Reshaping a nanobody against a PemK-like protein

The starting design is a nanobody that meets its target, a PemK-like protein, with all three CDR loops.

Target sequence: MAHFDFGEVYWIEKSFDDDPEQSKLRPAIIVGKENDDLILVATTTQGPEDPPKPYDQFKFPILNWRKAGLTEPSWCLCLVLIELPKEALQKCIGKMDERDYEILLDFLETVHG

Starting nanobody: DVQLVESGGGLVQAGGSLGLSCAASGTISDNDVLGWYRQAPGKQREMVATSITGFPPEYADSAKGRFTISRDNAKNTVYLQMNSLKPEDTAVYYCNYNMLDRGGDELEYWGQGTQVTVSS

A model of the two together, with the target as the first chain:
């Protein structure tokens, strides 16, 4: 049985109840654990803009996004945390570079801390 | 679609106060960002104040100490209390609502605006 590790990146399925043809999968990174559940941070490809968008203050750049298994430049949207049981993890697509991950954890502390 | 209805604008003398309100047609969800922007004639629209549940509000430098944003989630409403008004505050004030859909995409909605005029 495959075990998870912190910093691993997974596809997290999202459903659109009113438009199933636009179902979207979003990568998310395992950043913590609470009881029997894992805490993941969501990602976005909608990067910061000038002037800033309201959510831009919560975006952490994934500098080595290719090593993380991502196909385009991406950010952790650190406002959005996902709580899942470990049995709900599906496909691991990669793992964050160790340096990116350590800085992400510091950033998450400033957002949520 | 979220619809926003602003109210409370008007004419006031310098040094006076106004309270703006903005009612959203839908339930205000976690992670929603509500805000007030303004646009004076011939100028770019600028942020005045924003509110996110669980975080301190943000204010433009021109608003700090004079304006207070607040929200009432039970009424799906955001407020802007404006005190010590100056002629430079004359503008159309817009309610702004940002949400994330279930897929994490950002959606933005604007009200039609309410005029605030501050006379000397």
């Amino acid at each position: 049985m495959a075990h998870f590790d912190f910093g691993e990146v997974y596809w997290i399925e999202k459903s659109f109840d009113d438009d199933p043809e636009q179902s979207k999968l979003r990568p998310a990174i395992i950043v913590g654990k609470e009881n029997d559940d894992l805490i993941l941070v969501a990602t976005t490809t909608q990067g910061p803009e000038d002037p800033p968008k309201p959510y831009d203050q919560f975006k952490f750049p994934i500098l080595n996004w290719r090593k993380a298994g991502l196909t385009e430049p991406s950010w952790c949207l650190c406002l959005v945390l996902i709580e899942l049981p470990k049995e709900a993890l599906q496909k691991c697509i990669g793992k964050m570079d160790e340096r990116d991950y350590e800085i992400l954890l510091d950033f998450l502390e400033t957002v949520h801390g | 679609d979220v619809q926003l209805v602003e109210s409370g604008g008007g004419l006031v003398q310098a040094g006076g106060s106004l309270g703006l309100s903005c009612a959203a047609s839908g339930t205000i969800s976690d992670n929603d960002v509500l805000g007030w922007y303004r646009q004076a004639p011939g100028k770019q629209r600028e942020m005045v104040a924003t509110s996110i549940t669980g975080f301190p509000p943000e204010y433009a430098d021109s608003a700090k100490g004079r304006f207070t944003i607040s929200r009432d989630n039970a009424k799906n409403t955001v407020y802007l209390q404006m005190n010590s008004l100056k002629p430079e505050d004359t503008a159309v004030y817009y309610c702004n609502y940002n949400m994330l859909d279930r897929g994490g995409d950002e959606l933005e909605y604007w009200g039609q605006g309410t005029q605030v005029t501050v006379s000397s």

Numbering runs sequentially along each chain. CDR1 and part of CDR3 gather around target P54 and Y55, while CDR2 covers a hydrophobic patch at target F58, L79 and V111. Acidic CDR3 residues pair with target K24, R26, K53 and K59. Every structure and binding effect here is predicted by computation rather than measured. Each variant is made from, and compared with, the incumbent, the best design so far.

Q: What follows from mutating the binder's F to N at position 55 and N to R at position 98?

A: The variant is a far poorer predicted binder and cannot be placed reliably. Binder F55 covered the hydrophobic patch, and N98 fitted against target P54 and Y55. Lost nonpolar contact or crowding by arginine could be responsible.

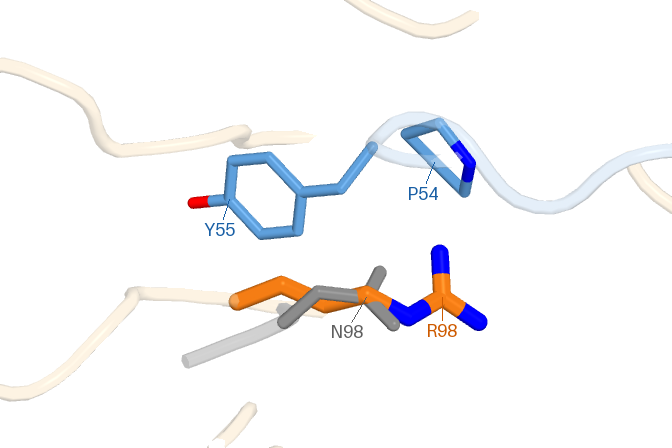
N to R at position 98 beside target P54 and Y55, with the old side chain gray, the new orange and target residues blue. Each close-up shows one of several predicted models, with close polar atoms joined by dashes; the discussion ignores those that don't recur across predictions.

Q: What about N to Y at position 31, E to I at position 58 and L to T at position 100?

A: These mutations are predicted to be strongly deleterious, leaving no trustworthy complex. Binder N31 and L100 both engaged target Y55, whereas E58 only grazed target Q57. Disturbance around the tyrosine is a plausible cause.

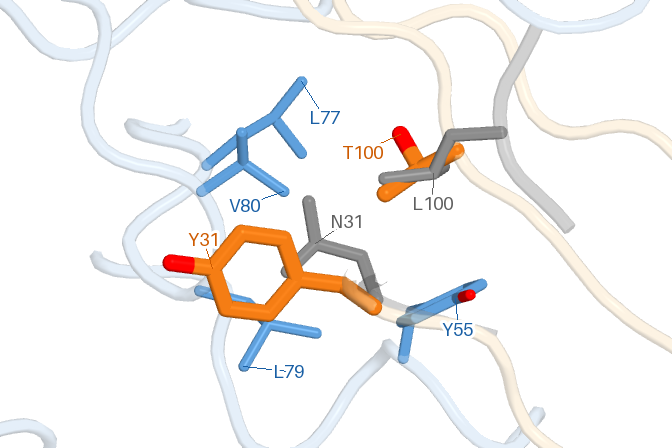
N to Y at position 31 and L to T at position 100, near target Y55, L77 and L79.

Q: How do L to F at position 100 and D to I at position 101 fare?

A: This CDR3 pair is computed to be highly unfavorable. The leucine rested against target Y55 and L77, and the aspartate brushed target F16 and K24. Without a dependable new pose, the cause remains open.

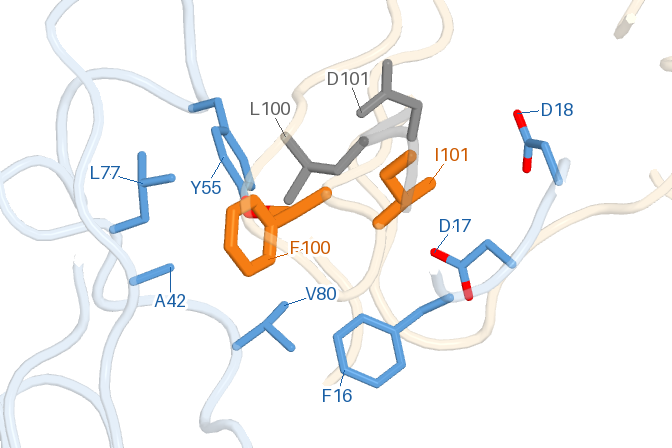
L to F at position 100 and D to I at position 101, near target F16, Y55 and L77.

Q: What happens with R to E at position 102 and G to N at position 104?

A: The variant is a better predicted binder and becomes the incumbent. Binder residue 102 trades a salt bridge with target D17 for contact with target F16, and binder D101 gains a bridge to target K24. The asparagine only skims target R26, A42, L77 and V80. A more acidic loop may suit the nearby basic residues.

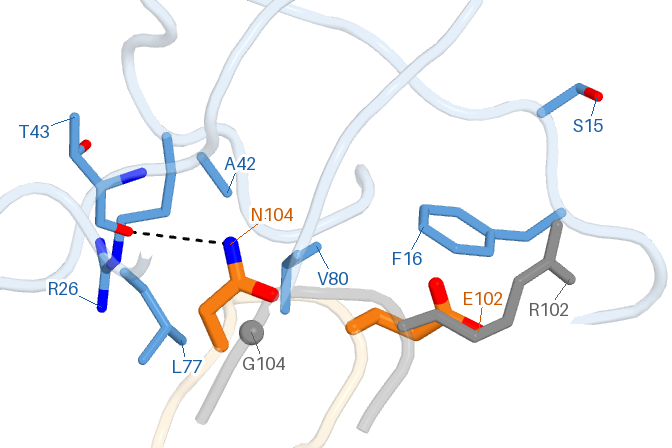
R to E at position 102 and G to N at position 104, near target F16, R26 and L77.

Q: And I to L at position 52 with N to G at position 104?

A: The pair is predicted to be neutral, so the incumbent stays. In CDR2, leucine keeps contact with target F58 but not L79. Glycine, like asparagine, makes only glancing contact, hinting that the previous gain owed more to binder E102.

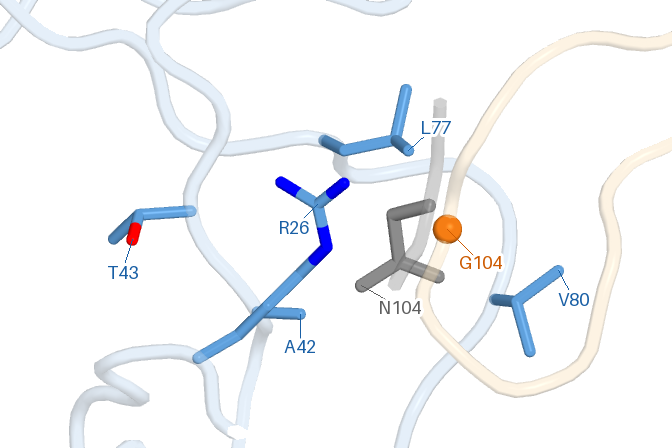
N to G at position 104, near target R26, A42, L77 and V80.

Q: What is the effect of D to F at position 32 and M to S at position 99?

A: The result is a much poorer predicted binder with no reliable placement. Both original residues only brushed target Y55, so their contacts do not explain the loss. They may support the loops' shapes.

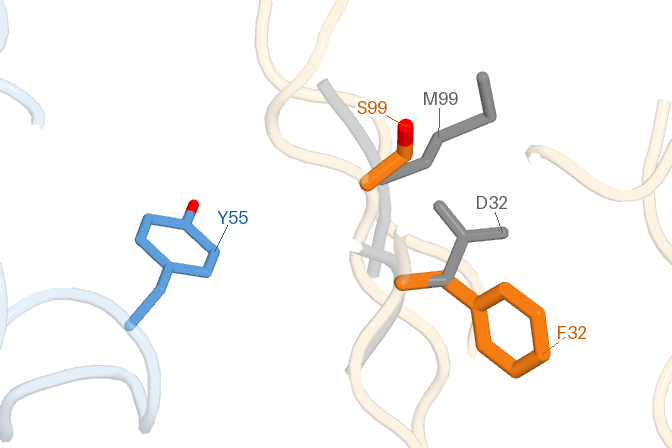
D to F at position 32 and M to S at position 99, beside target Y55.

Q: How about N to D at position 31, I to L at position 52 and E to I at position 106?

A: Together they are computed to be unfavorable. Binder D31 keeps the backbone hydrogen bond to target Y55 but loses target L79, while binder L52 preserves its predecessor's contacts. Isoleucine gives up salt bridges to target K53 and K59, although binder E108 picks up the former. Binder F55 also leaves target V111. Any of these losses could contribute.

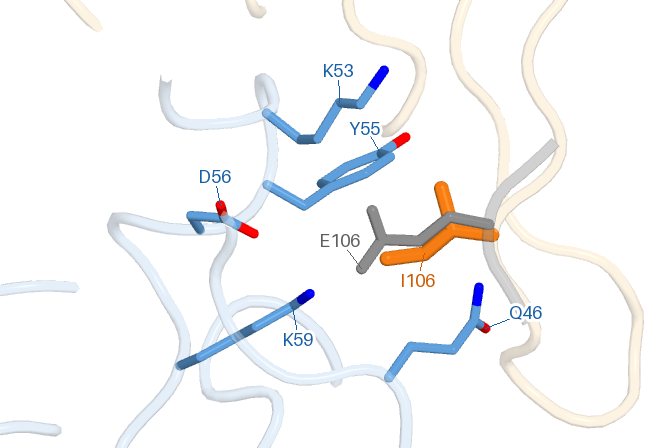
E to I at position 106, among target Q46, K53, Y55 and K59.

Q: What comes of N to V at position 31, M to F at position 99 and N to W at position 104?

A: The combination is predicted to be strongly deleterious. Tryptophan settles against target R26, A42, V80 and I82, and the other mutated positions keep their contacts. However, binder D101 and E106 lose bridges to target K24 and K53, respectively. The added bulk may displace CDR3.

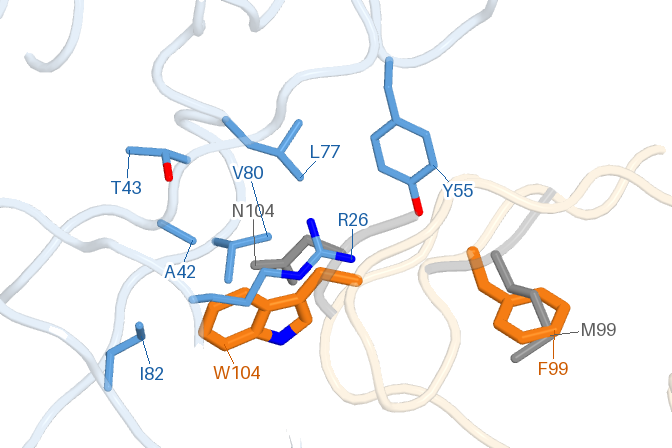
N to W at position 104 and M to F at position 99, with target R26, Y55, V80 and I82.

Q: How do L to Y at position 100 and D to E at position 105 compare with the incumbent?

A: They make a far poorer predicted binder. Tyrosine adds contact with target V80 and a backbone hydrogen bond to target Y55. Glutamate keeps the bridge to target K24 but loses R26, suggesting that an acid's reach matters alongside its charge, though either mutation could be responsible.

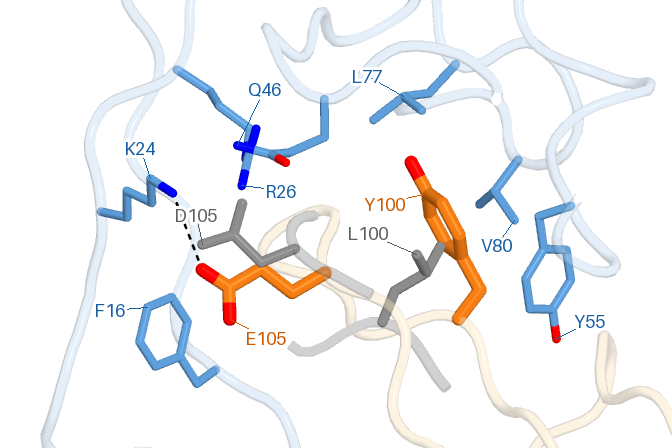
L to Y at position 100 and D to E at position 105, with target K24, R26, Y55 and V80.

Q: What about V to I at position 33 and L to Y at position 107?

A: This pair is predicted to be beneficial and is carried forward. In CDR1, isoleucine meets target P54 and Y55 as valine did, perhaps more snugly. Neither residue at binder position 107 makes lasting contact. Elsewhere, contacts form with target F16 and K24, while some with L77 and L79 and a bridge to K24 lapse, so the gain has no clear explanation.

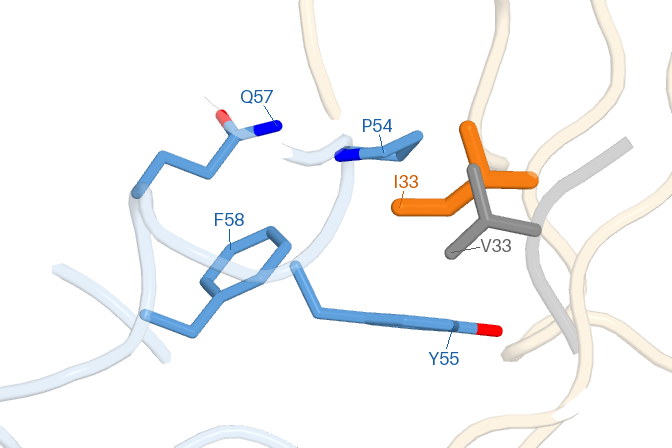
V to I at position 33, beside target P54, Y55 and F58.

Q: What follows from I to L at position 52, N to Y at position 104 and E to I at position 106?

A: The set is computed to be favorable and gives the new incumbent. Where asparagine touched target L77, tyrosine spreads across target K14, R26, A42, V80 and I82. Leucine retains target F58 and L79. Isoleucine sacrifices the bridges to target K53 and K59 but has a backbone hydrogen bond to Q46. Binder I33 and L100 gain backbone bonds to target Y55. The ring's broad contact may drive the gain, but it is never tested alone.

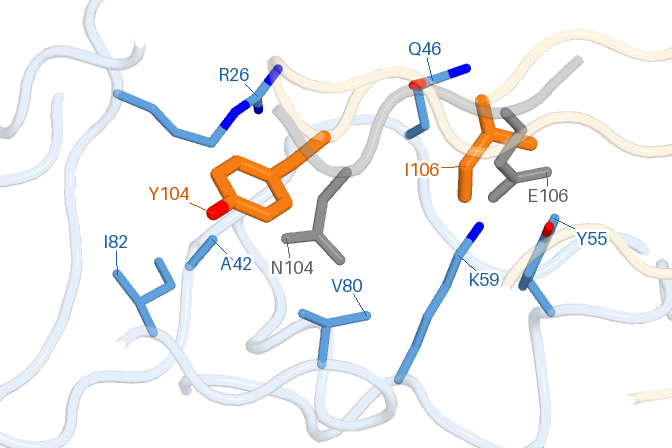
N to Y at position 104 and E to I at position 106, with target R26, Q46, Y55 and I82.

Q: How do F to Y at position 55 and M to G at position 99 fare?

A: The variant is a poorer predicted binder. The new tyrosine keeps the ring's contacts and hydrogen-bonds to the backbone of target V111, but binder I33 and L100 lose their backbone bonds to target Y55. Flexible glycine may loosen CDR3.

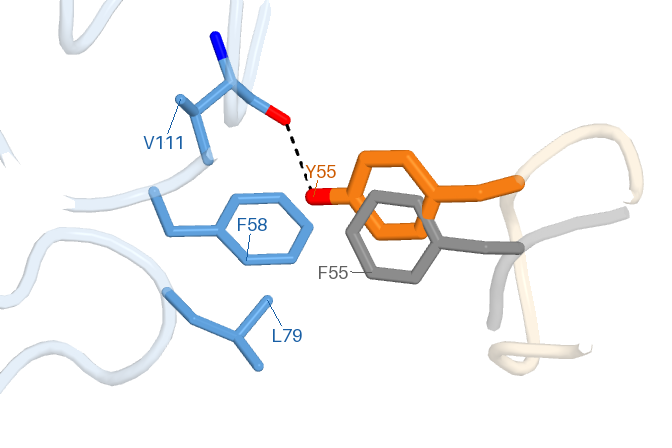
F to Y at position 55 of the binder, against target F58, L79 and V111.

Q: What happens with L to M at position 100, G to Y at position 103 and Y to G at position 104?

A: These mutations are predicted to be deleterious. Methionine still touches target Y55 but loses the backbone bond, and binder residue 103 exchanges its bond to target R26 for contact with K14. Glycine abandons the surface that binder Y104 covered. New polar links to target K14 apparently do not compensate.

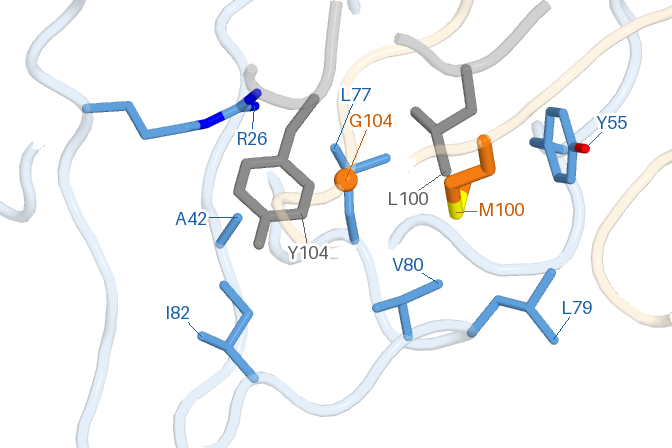
L to M at position 100 and Y to G at position 104, with target R26, Y55, V80 and I82.

Q: And L to F at position 100 with E to Y at position 102?

A: The pair is computed to be unfavorable. Phenylalanine leaves target Y55 for R26, A42 and V80, while binder residue 102 moves from target F16 and D17 to K14, R26 and I82. The rings seem to rearrange CDR3 at the expense of its hold on target Y55.

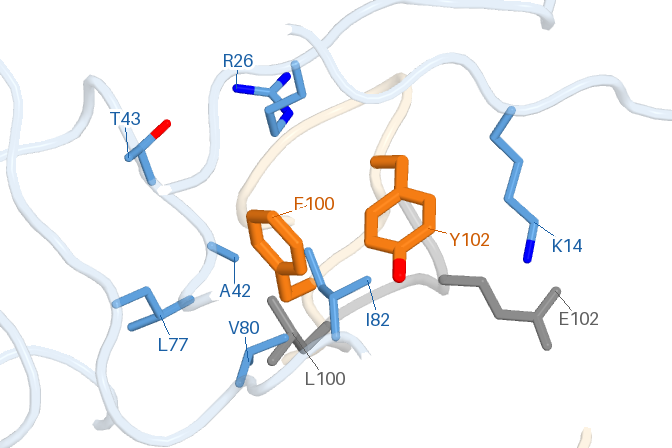
E to Y at position 102 and L to F at position 100, near target K14, R26 and V80, with the old binder overlaid on the new pose.

Q: What is the effect of I to T at position 33 and N to D at position 98?

A: A much poorer predicted binder results. Threonine still meets target P54 and Y55, and aspartate forms a salt bridge with target K53, but the pose shifts. Binder N31 loses its bond to target Y55, and CDR2 loses some hydrophobic contact. The new charge may pull the nanobody out of register.

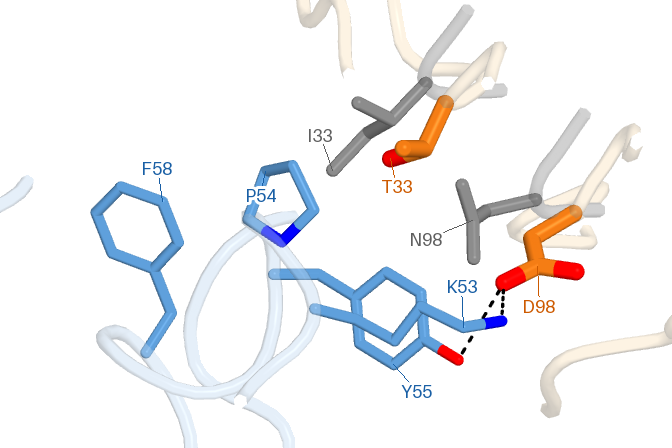
N to D at position 98 and I to T at position 33, with target K53, P54 and Y55.

Q: What comes of I to V at position 106 and Y to I at position 107?

A: The change is predicted to be deleterious. Valine stays against target Y55 but loses the backbone bond to target Q46. The incumbent's Y107 now hydrogen-bonds to target K24, which an isoleucine side chain cannot do. Both losses may matter.

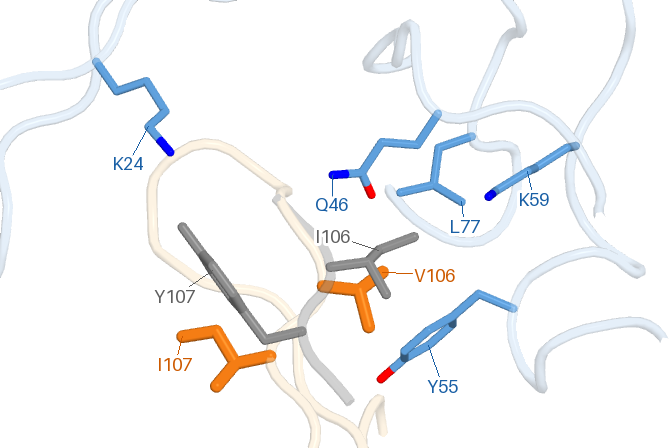
I to V at position 106 and Y to I at position 107, with target K24, Q46 and Y55.

The best design overall is a far better predicted binder than the start, with a confidently modelled interface. It carries V to I at position 33, I to L at position 52, R to E at position 102, G to Y at position 104, E to I at position 106 and L to Y at position 107.

Final nanobody: DVQLVESGGGLVQAGGSLGLSCAASGTISDNDILGWYRQAPGKQREMVATSLTGFPPEYADSAKGRFTISRDNAKNTVYLQMNSLKPEDTAVYYCNYNMLDEGYDIYEYWGQGTQVTVSS

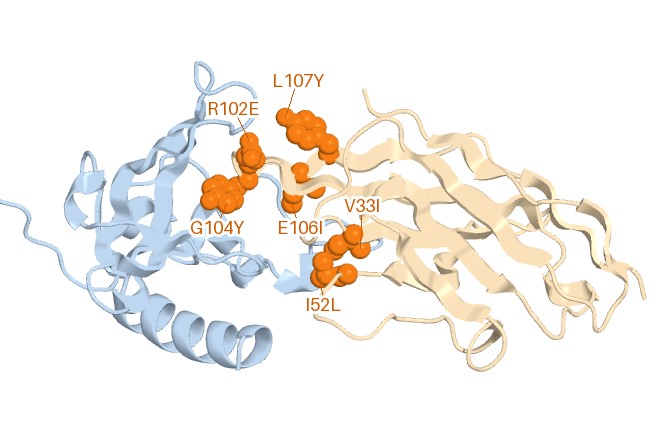
The final complex, with the target pale blue, the binder pale orange and side chains that differ from the start as orange spheres.

The predictions favor a binder that surrounds target Y55 with close packing and backbone hydrogen bonds, using asparagines at 31 and 98, isoleucine at 33 and leucine at 100. They favor hydrophobic residues at 52 and 55 over target F58 and L79, and glycine at 103 followed by tyrosine across target R26, A42, V80 and I82. Acids at 101, 105 and 108 complement target K24, R26 and K53, and glutamate at 102 lies against target F16. Isoleucine at 106 and tyrosine at 107 reach target Q46 and K24.

Because mutations come in groups, individual preferences remain inferences. Still, the predictions argue against replacing binder N31, F55, N98, M99 or L100, and against bulk or charge that gains a local contact while disturbing the hold on target Y55 or the surrounding salt bridges.